Side-chain recognition between a minibinder and a Flavobacteriaceae protein

The target was a carboxypeptidase regulatory-like domain-containing protein from Flavobacteriaceae, or possibly one domain of it: MMKKLILLLCLALVSCDFNDGSNDDDLVCTAQFVYGLVVTVKDASTGEDLEGVTITAIDGEYEETLMESGPGPVVYLGAGERPGNYTLTIQKEGFQTIVSTFINVTADVCHVVPQELSFNLQPN

The starting design was a helical minibinder of 63 residues: QQQQLINLIYYLFQKSRKAAEELFEQLRQAGLADSPEFERFFREMMEGHERRERRLRAARKQQ

Modelled complex:
């Protein structure tokens, strides 16, 4: 049952609409859901990617926790189609916390422009 | 795998909100989308779509 649902969804992707851009406004957008924050976190002592990191993004009163995507390579994703001026707090037990400078996520009319970032956490 | 599913659901939402809602409900009934992660994902897609629509409307006014 579940495998048939997934296969049907995959077939829909293969036959997908290419977003015909022939409209009068010349505004053509892909259907992709784009994350504005794409974050990698490494152990400063080993250089290896860290799992289980909590990354909180704040833009004024807006707050979200980035989603860990993995297994490897592990990345943390947020600001999905949401432009803003973010500050990140990067935390993991056993490591010193990092608070970032402002990270500006801009958008064109269709999608946010991804900001790819890497942080090194220092062990305690 | 999760990113591919996100893109597909977002694509369907842009074509038909009802189709995306029905697909999400079918996934939930099948046990694939009954987690807080999928609920958050669906909410983020709805909000992202609305923000994109506002940007498109604003761009048309500048034409």
């Amino acid at each position: 049952m579940m495998k048939k649902l997934i296969l049907l969804l995959c077939l829909a992707l293969v036959s997908c609409d290419f977003n015909d851009g022939s409209n009068d406004d010349d505004l053509v957008c892909t259907a992709q859901f784009v994350y504005g924050l794409v974050v990698t976190v490494k152990d400063a002592s080993t250089g290896e990617d860290l799992e289980g990191v909590t990354i909180t993004a704040i833009d004024g009163e807006y707050e979200e926790t980035l989603m860990e995507s993995g297994p490897g390579p592990v990345v943390y994703l947020g600001a999905g189609e949401r432009p803003g001026n973010y500050t990140l707090t990067i935390q993991k037990e056993g490591f010193q916390t990092i608070v970032s400078t402002f990270i500006n996520v801009t958008a064109d009319v269709c999608h946010v422009v991804p900001q790819e970032l890497s942080f090194n956490l220092q062990p305690n | 795998q999760q990113q591919q599913l996100i893109n597909l659901i977002y694509y369907l939402f842009q074509k038909s909100r009802k189709a995306a809602e029905e697909l999400f409900e079918q996934l939930r009934q099948a046990g694939l989308a009954d987690s807080p992660e999928f609920e958050r994902f669906f909410r983020e897609m709805m909000e992202g779509h609305e923000r994109r629509e506002r940007r498109l409307r604003a761009a048309r006014k500048q034409q």

The site on the target consisted mostly of loops. One stretch, from L27 to Y35, included A31 and the aromatic F33, another ran from G80 to P83, and a third from A107 to H111. A strand contributed Y62, E64, T65 and M67, and a helix added D24. All structures and binding effects described here were computed, and none was measured. Each variant was compared with the parent sequence, meaning the best design up to that point.

The swap I6V shortened an isoleucine in the binder's first helix. The starting design could not be placed reliably on the target, so the partners of I6 were unknown. After I6V, the binder was predicted to bind about as before. Its placement remained uncertain, and the parent sequence was kept.

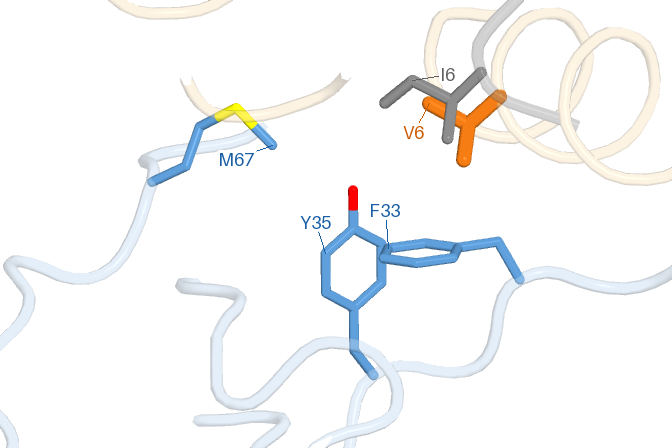
The I6V swap with target F33, Y35 and M67, showing the old side chain in gray, the new one in orange and target residues in blue. Dashes in these pictures mark polar contacts in a single prediction; only those that persist from model to model count as bonds in the text.

M45Q replaced a methionine in the binder's third helix, also without assignable partners, with a polar amide. The swap reduced predicted affinity and was dropped. Loss of nonpolar surface may have been responsible, but neither design gave a dependable pose in which to check.

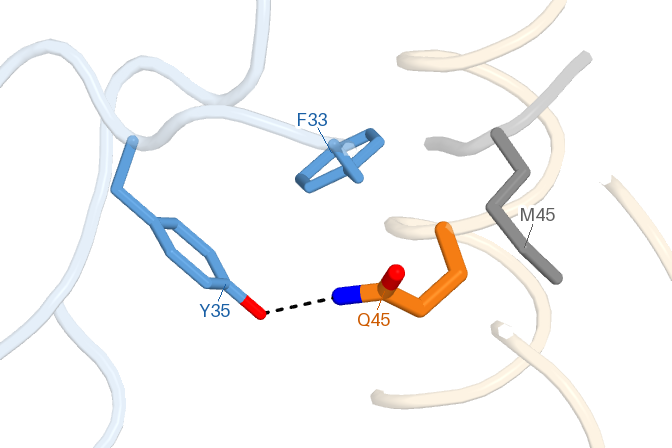
The M45Q swap with target F33 and Y35.

K15M removed a positive charge from the first helix, at another position whose contacts were unknown. The variant was modelled as binding about as strongly as the parent sequence. It found no settled position on the target and was not retained.

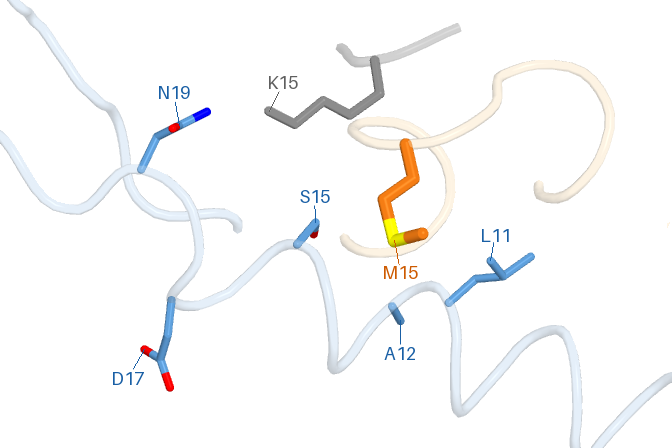
The K15M swap with target L11, A12, S15, D17 and N19.

R51Q exchanged a third-helix arginine, its partners likewise undefined, for a neutral glutamine. After the swap, the binder was expected to bind more loosely. There were no trustworthy contacts to explain the loss, and R51 stayed.

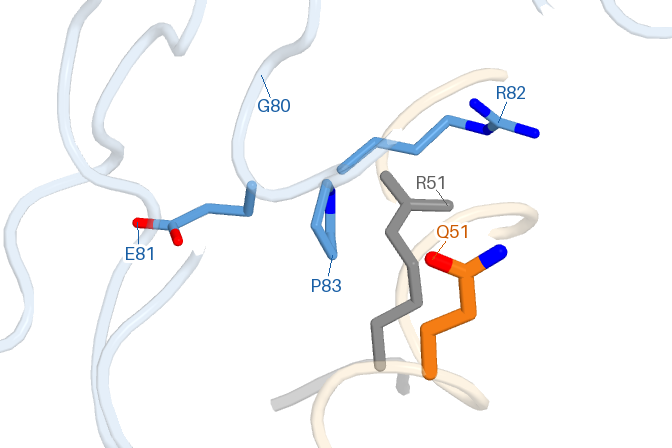
The R51Q swap with target G80, E81, R82 and P83.

L56K put a lysine near the end of the third helix, in place of a leucine with no established contacts. The swap greatly enhanced predicted affinity, and this variant became the parent sequence. The binder now took a defined pose, with K56 lying against target L27 and V109 and donating a hydrogen bond to the L27 backbone. Lysine probably suited the spot because its hydrocarbon stem could cover nonpolar side chains while its amino group made a bond unavailable to leucine.

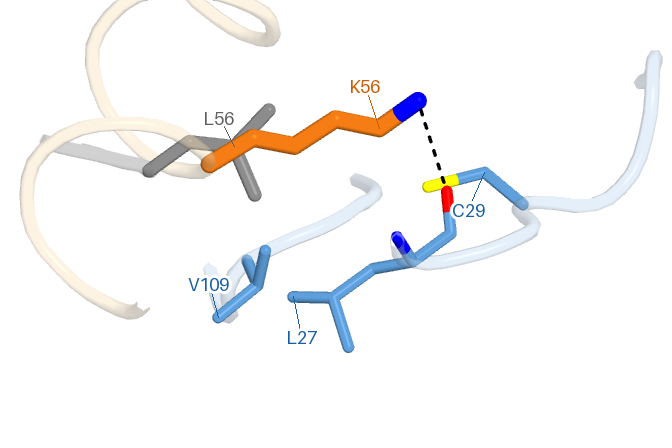
The L56K swap with target L27, C29 and V109.

Y11E introduced an acid in the first helix, where the tyrosine had rested on target A31. The variant was computed to bind far less strongly than the parent sequence and was discarded. The defined pose disappeared as well. A broad ring can cover an alanine methyl group, whereas a carboxylate is costly to bury, and its charge may also have been unwelcome on this acidic target.

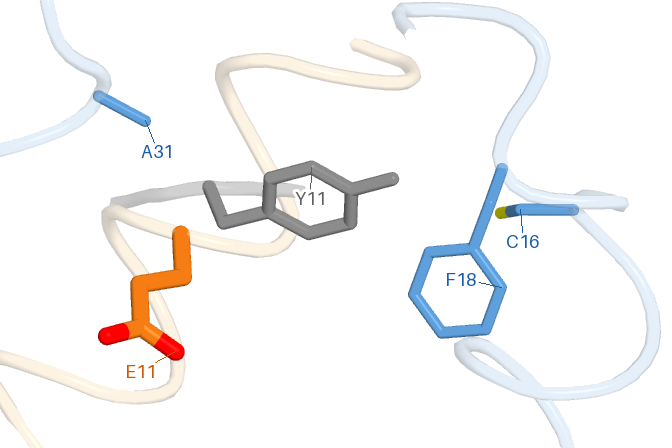
The Y11E swap with target C16, F18 and A31.

F42Y added a hydroxyl to a third-helix ring that had no persistent contact with the target. After F42Y, predicted binding was about the same, and the parent sequence stood. The tyrosine found no lasting partner either, which suggested that the position lay outside the interface.

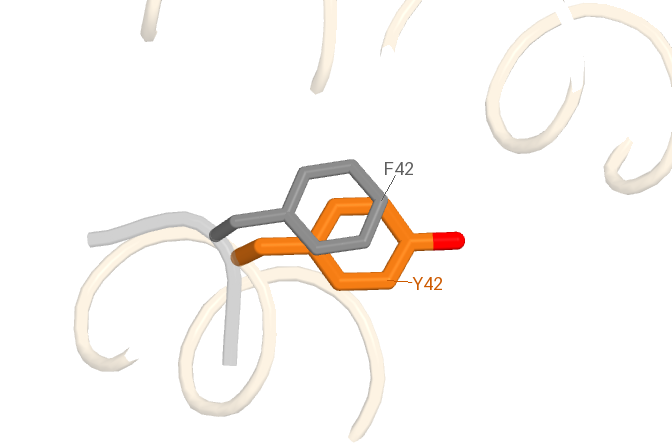
The F42Y swap, with no target residue near enough to be drawn.

E44M removed a third-helix negative charge that sat close to the like charge of target E64. The swap was roughly neutral for predicted affinity and was not kept. M44 only grazed target F33. Elsewhere, binder Q3 gained a hydrogen bond to target Y35, while binder R40 lost its salt bridge to target E64 and its hydrogen bond to the target T65 backbone. These gains and losses may have cancelled.

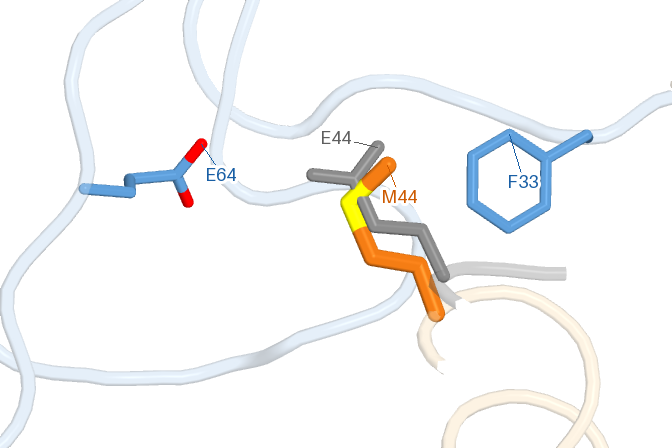
The E44M swap with target F33 and E64.

R40Q altered the third-helix arginine that, in the parent sequence, paired with target E64, bonded to the target T65 backbone and leaned on target M67. The variant was predicted to bind far less strongly and was rejected. It could no longer be placed with confidence, probably because glutamine lacked the reach and charge to engage the strand. The polar links alone were an incomplete explanation, since E44M had shed them at little apparent cost, although that swap had also removed an acid from beside target E64.

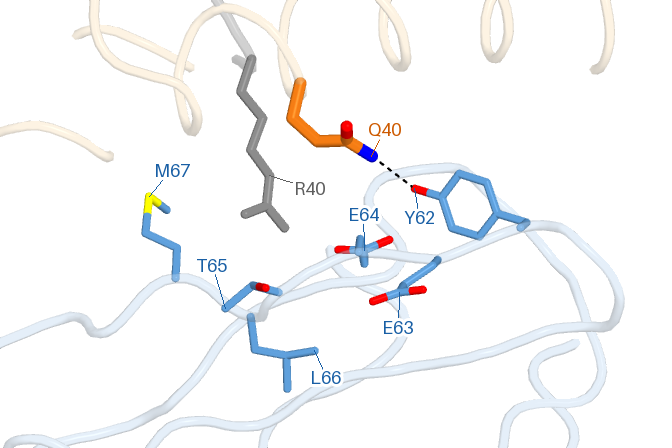
The R40Q swap with target Y62, E64, T65 and M67.

F41L replaced a third-helix phenylalanine that lay against target M67. After F41L, the binder was expected to bind more tightly, and the swap joined L56K in the parent sequence. L41 merely brushed target F33 and Y35. Binder Q3 gained a hydrogen bond to target Y35, and binder R60 lost a salt bridge to target D26. The leucine's own contacts hardly explained the gain, though a smaller side chain may have let the helices settle more favorably.

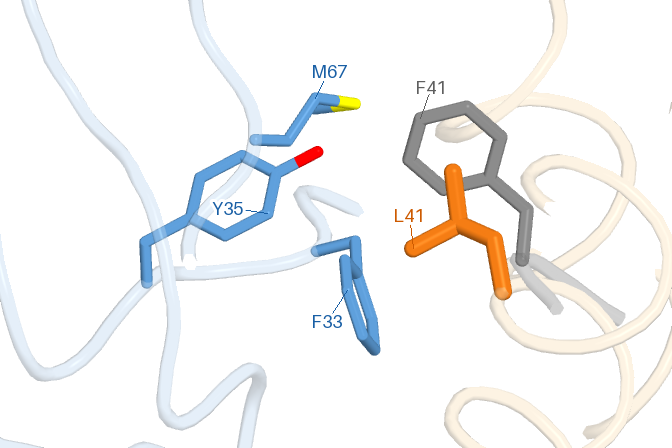
The F41L swap with target F33, Y35 and M67.

I6V was then made in this parent sequence, where the isoleucine packed against target F33. The swap enhanced predicted affinity and was carried forward. V6 kept the contact with F33, and binder L41 now pressed on target M67, so trimming the side chain may have allowed a closer fit nearby. The same swap had been neutral in the starting design, suggesting that its value depended on an interface already being in place.

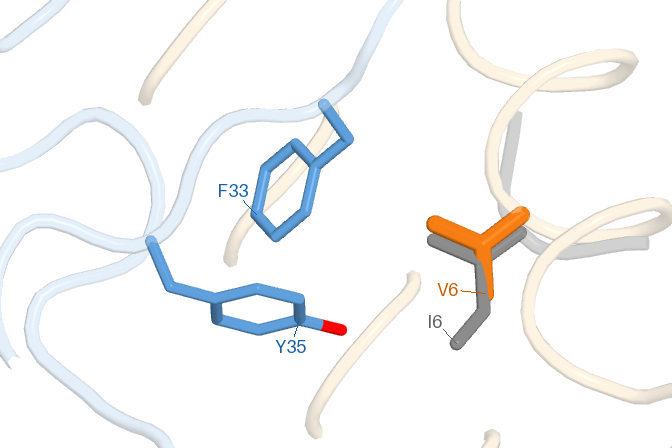
The I6V swap with target F33 and Y35.

Y10W enlarged a first-helix ring that lay against target Q32, F33 and E81. The variant was modelled as binding far less strongly than the parent sequence, and Y10 stayed. Yet W10 kept those partners, reached target A31 and formed a hydrogen bond to the target Q32 backbone. The contacts did not account for the loss; the bulkier indole may have fitted only with strain.

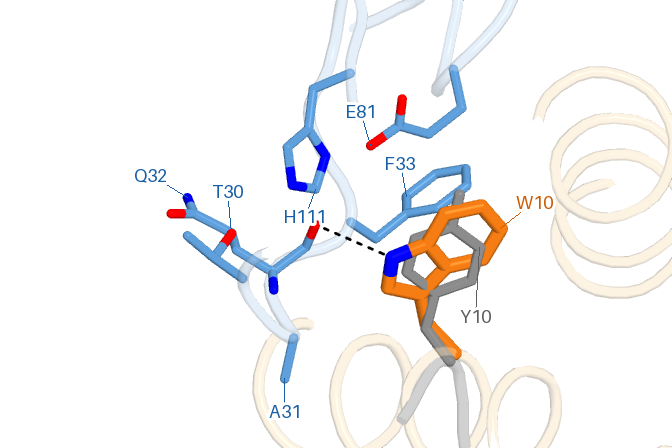
The Y10W swap with target A31, Q32, F33 and E81.

L41R placed a charge where the binder's leucine sat against target Y35 and M67. After L41R, the binder was predicted to bind much more loosely, and the swap was dropped. R41 still touched M67 and formed a hydrogen bond to Y35, while binder Q3 lost its own bond to that tyrosine and binder E37 came against M67. With leucine favored over both phenylalanine and arginine, the position seemed to suit a nonpolar side chain of moderate size.

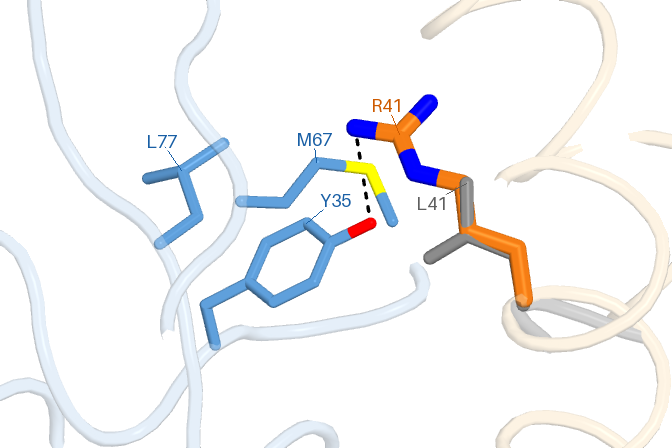
The L41R swap with target Y35, M67 and L77, the old binder superimposed on the new pose.

E44M was tested in the updated parent sequence, in which the glutamate still lay near target E64. The swap left computed affinity about unchanged and was not adopted. This time M44 packed against target F33, but binder R40 again lost its salt bridge to E64. Better nonpolar contact may have been offset by the loss of the ion pair.

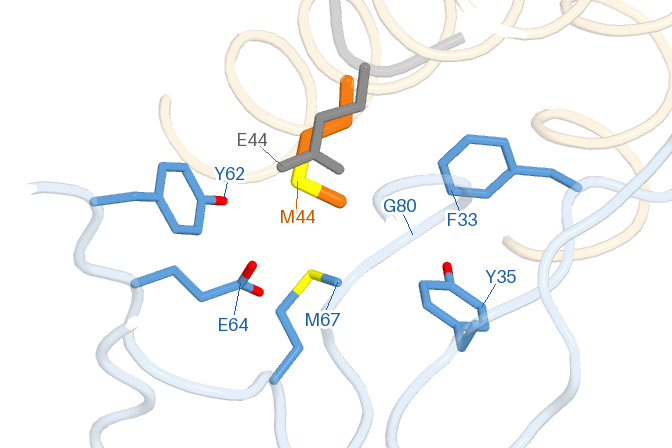
The E44M swap with target F33, Y35, Y62, E64, M67 and G80.

E44Q removed the same charge near target E64 while preserving the side chain's approximate shape. The variant was expected to bind about as strongly as the parent sequence, which was retained. Q44 made only glancing contact with target F33, Y62, E64 and G80, while binder Q3 settled against target Y35 and binder E37 against target M67. Since neither neutral replacement helped, the apparent repulsion probably cost little.

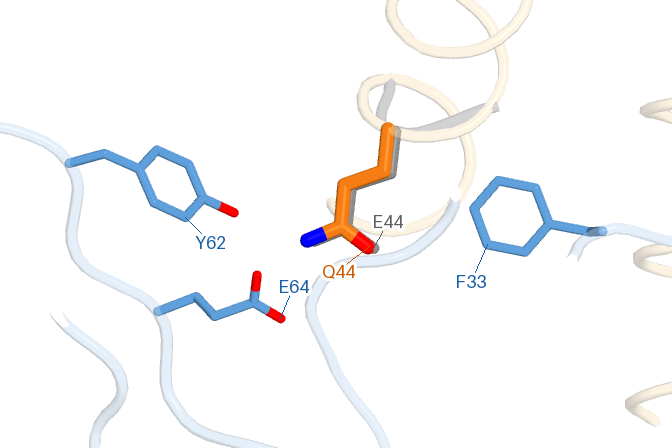
The E44Q swap with target F33, Y62 and E64.

Q14N took one methylene from a first-helix glutamine that lightly touched target C29, T30 and A31. After Q14N, the binder was computed to bind far more loosely, so Q14 remained. N14 had no lasting contact with the target, and binder L41 lost its packing against target M67. The shorter reach may have shifted the binder's seating, although such faint original contacts did not readily explain so large an effect.

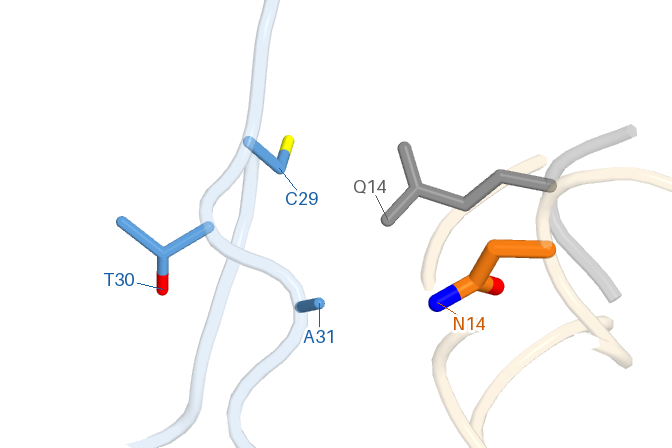
The Q14N swap with target C29, T30 and A31.

K56Q neutralized the binder lysine that by now formed a salt bridge with target D24 while lying across target L27 and V109. The swap reduced predicted affinity and was set aside. Q56 touched V109 and bonded to its backbone, but the contacts with D24 and L27 were gone, and binder R55 lost both its packing and its backbone hydrogen bond at V109. Lysine's advantage over leucine and glutamine alike suggested that a long stem and a charged tip worked together here.

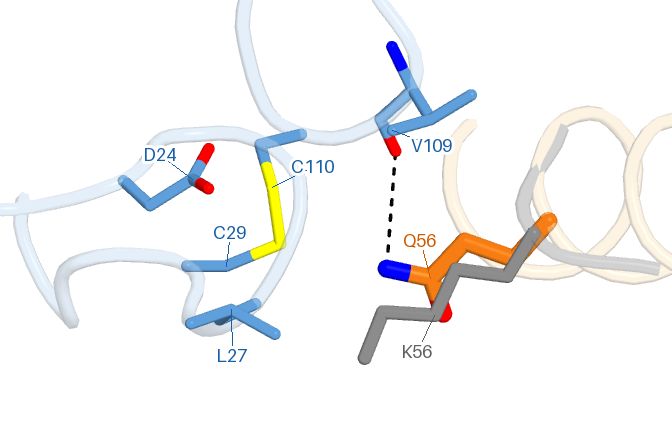
The K56Q swap with target D24, L27, C29, V109 and C110.

R51N shortened a third-helix arginine that bonded to the target E81 backbone and lay against target R82 despite their like charges. The variant was predicted to bind less strongly than the parent sequence and was not kept. N51 scarcely reached E81. Glutamine had also fared worse here in the starting design, so arginine's length and hydrogen bonding probably outweighed any repulsion.

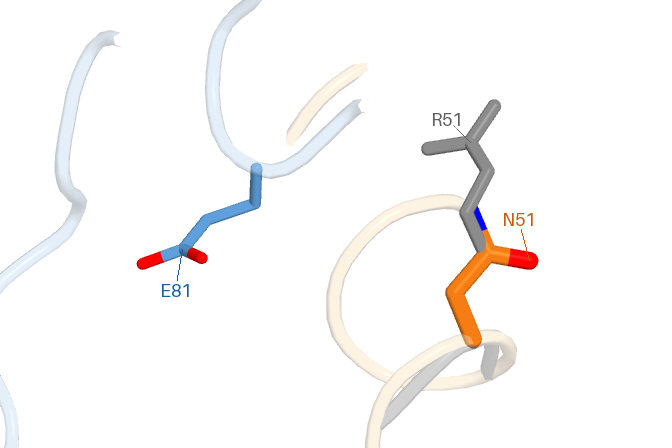
The R51N swap with target E81, the old binder superimposed on the new pose.

The best design overall was I6V+F41L+L56K. It was predicted to bind far better than the starting design, and its interface was modelled with confidence.

Its sequence was: QQQQLVNLIYYLFQKSRKAAEELFEQLRQAGLADSPEFERLFREMMEGHERRERRKRAARKQQ

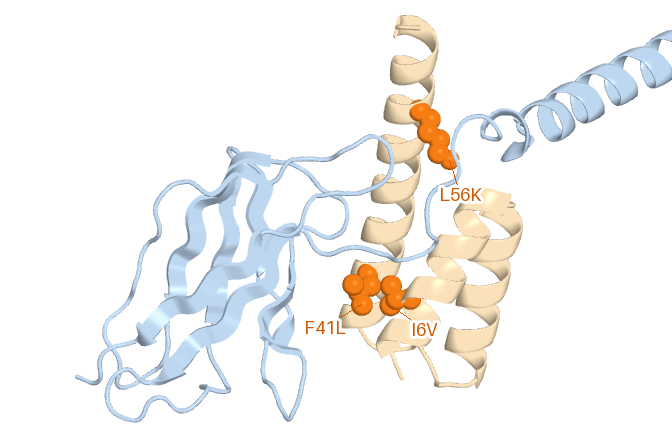
The whole final complex, with the target in pale blue, the binder in pale orange and the side chains changed by I6V+F41L+L56K as orange spheres.

Taken together, the predictions favored a binder that covered target F33, Y35 and M67 with nonpolar side chains of modest size: valine at position 6, leucine at 41 and methionine at 45. Alongside them, binder Q3 bonded to target Y35 and binder N7 to the target F33 backbone, though neither was varied. Along the target loop from C29 to F33, the predictions preferred tyrosines at binder positions 10 and 11 and the full length of glutamine at 14.

They also favored long, positively charged side chains along the binder's third helix: R40 facing target E64 and T65, R51 reaching the target E81 backbone, and K56 spanning target D24, L27 and V109. Binder R52, against target C29 and C110, and binder R55, on the target loop from A107 to V109, extended this face but went untested. Binder positions 42 and 44 tolerated the swaps tried without benefit. The changes to avoid, on these predictions, were an acid at 11, arginine at 41, a polar amide at 45, extra bulk at 10 or 41, a shorter side chain at 14, and neutral amides in place of the basic residues at 40, 51 and 56.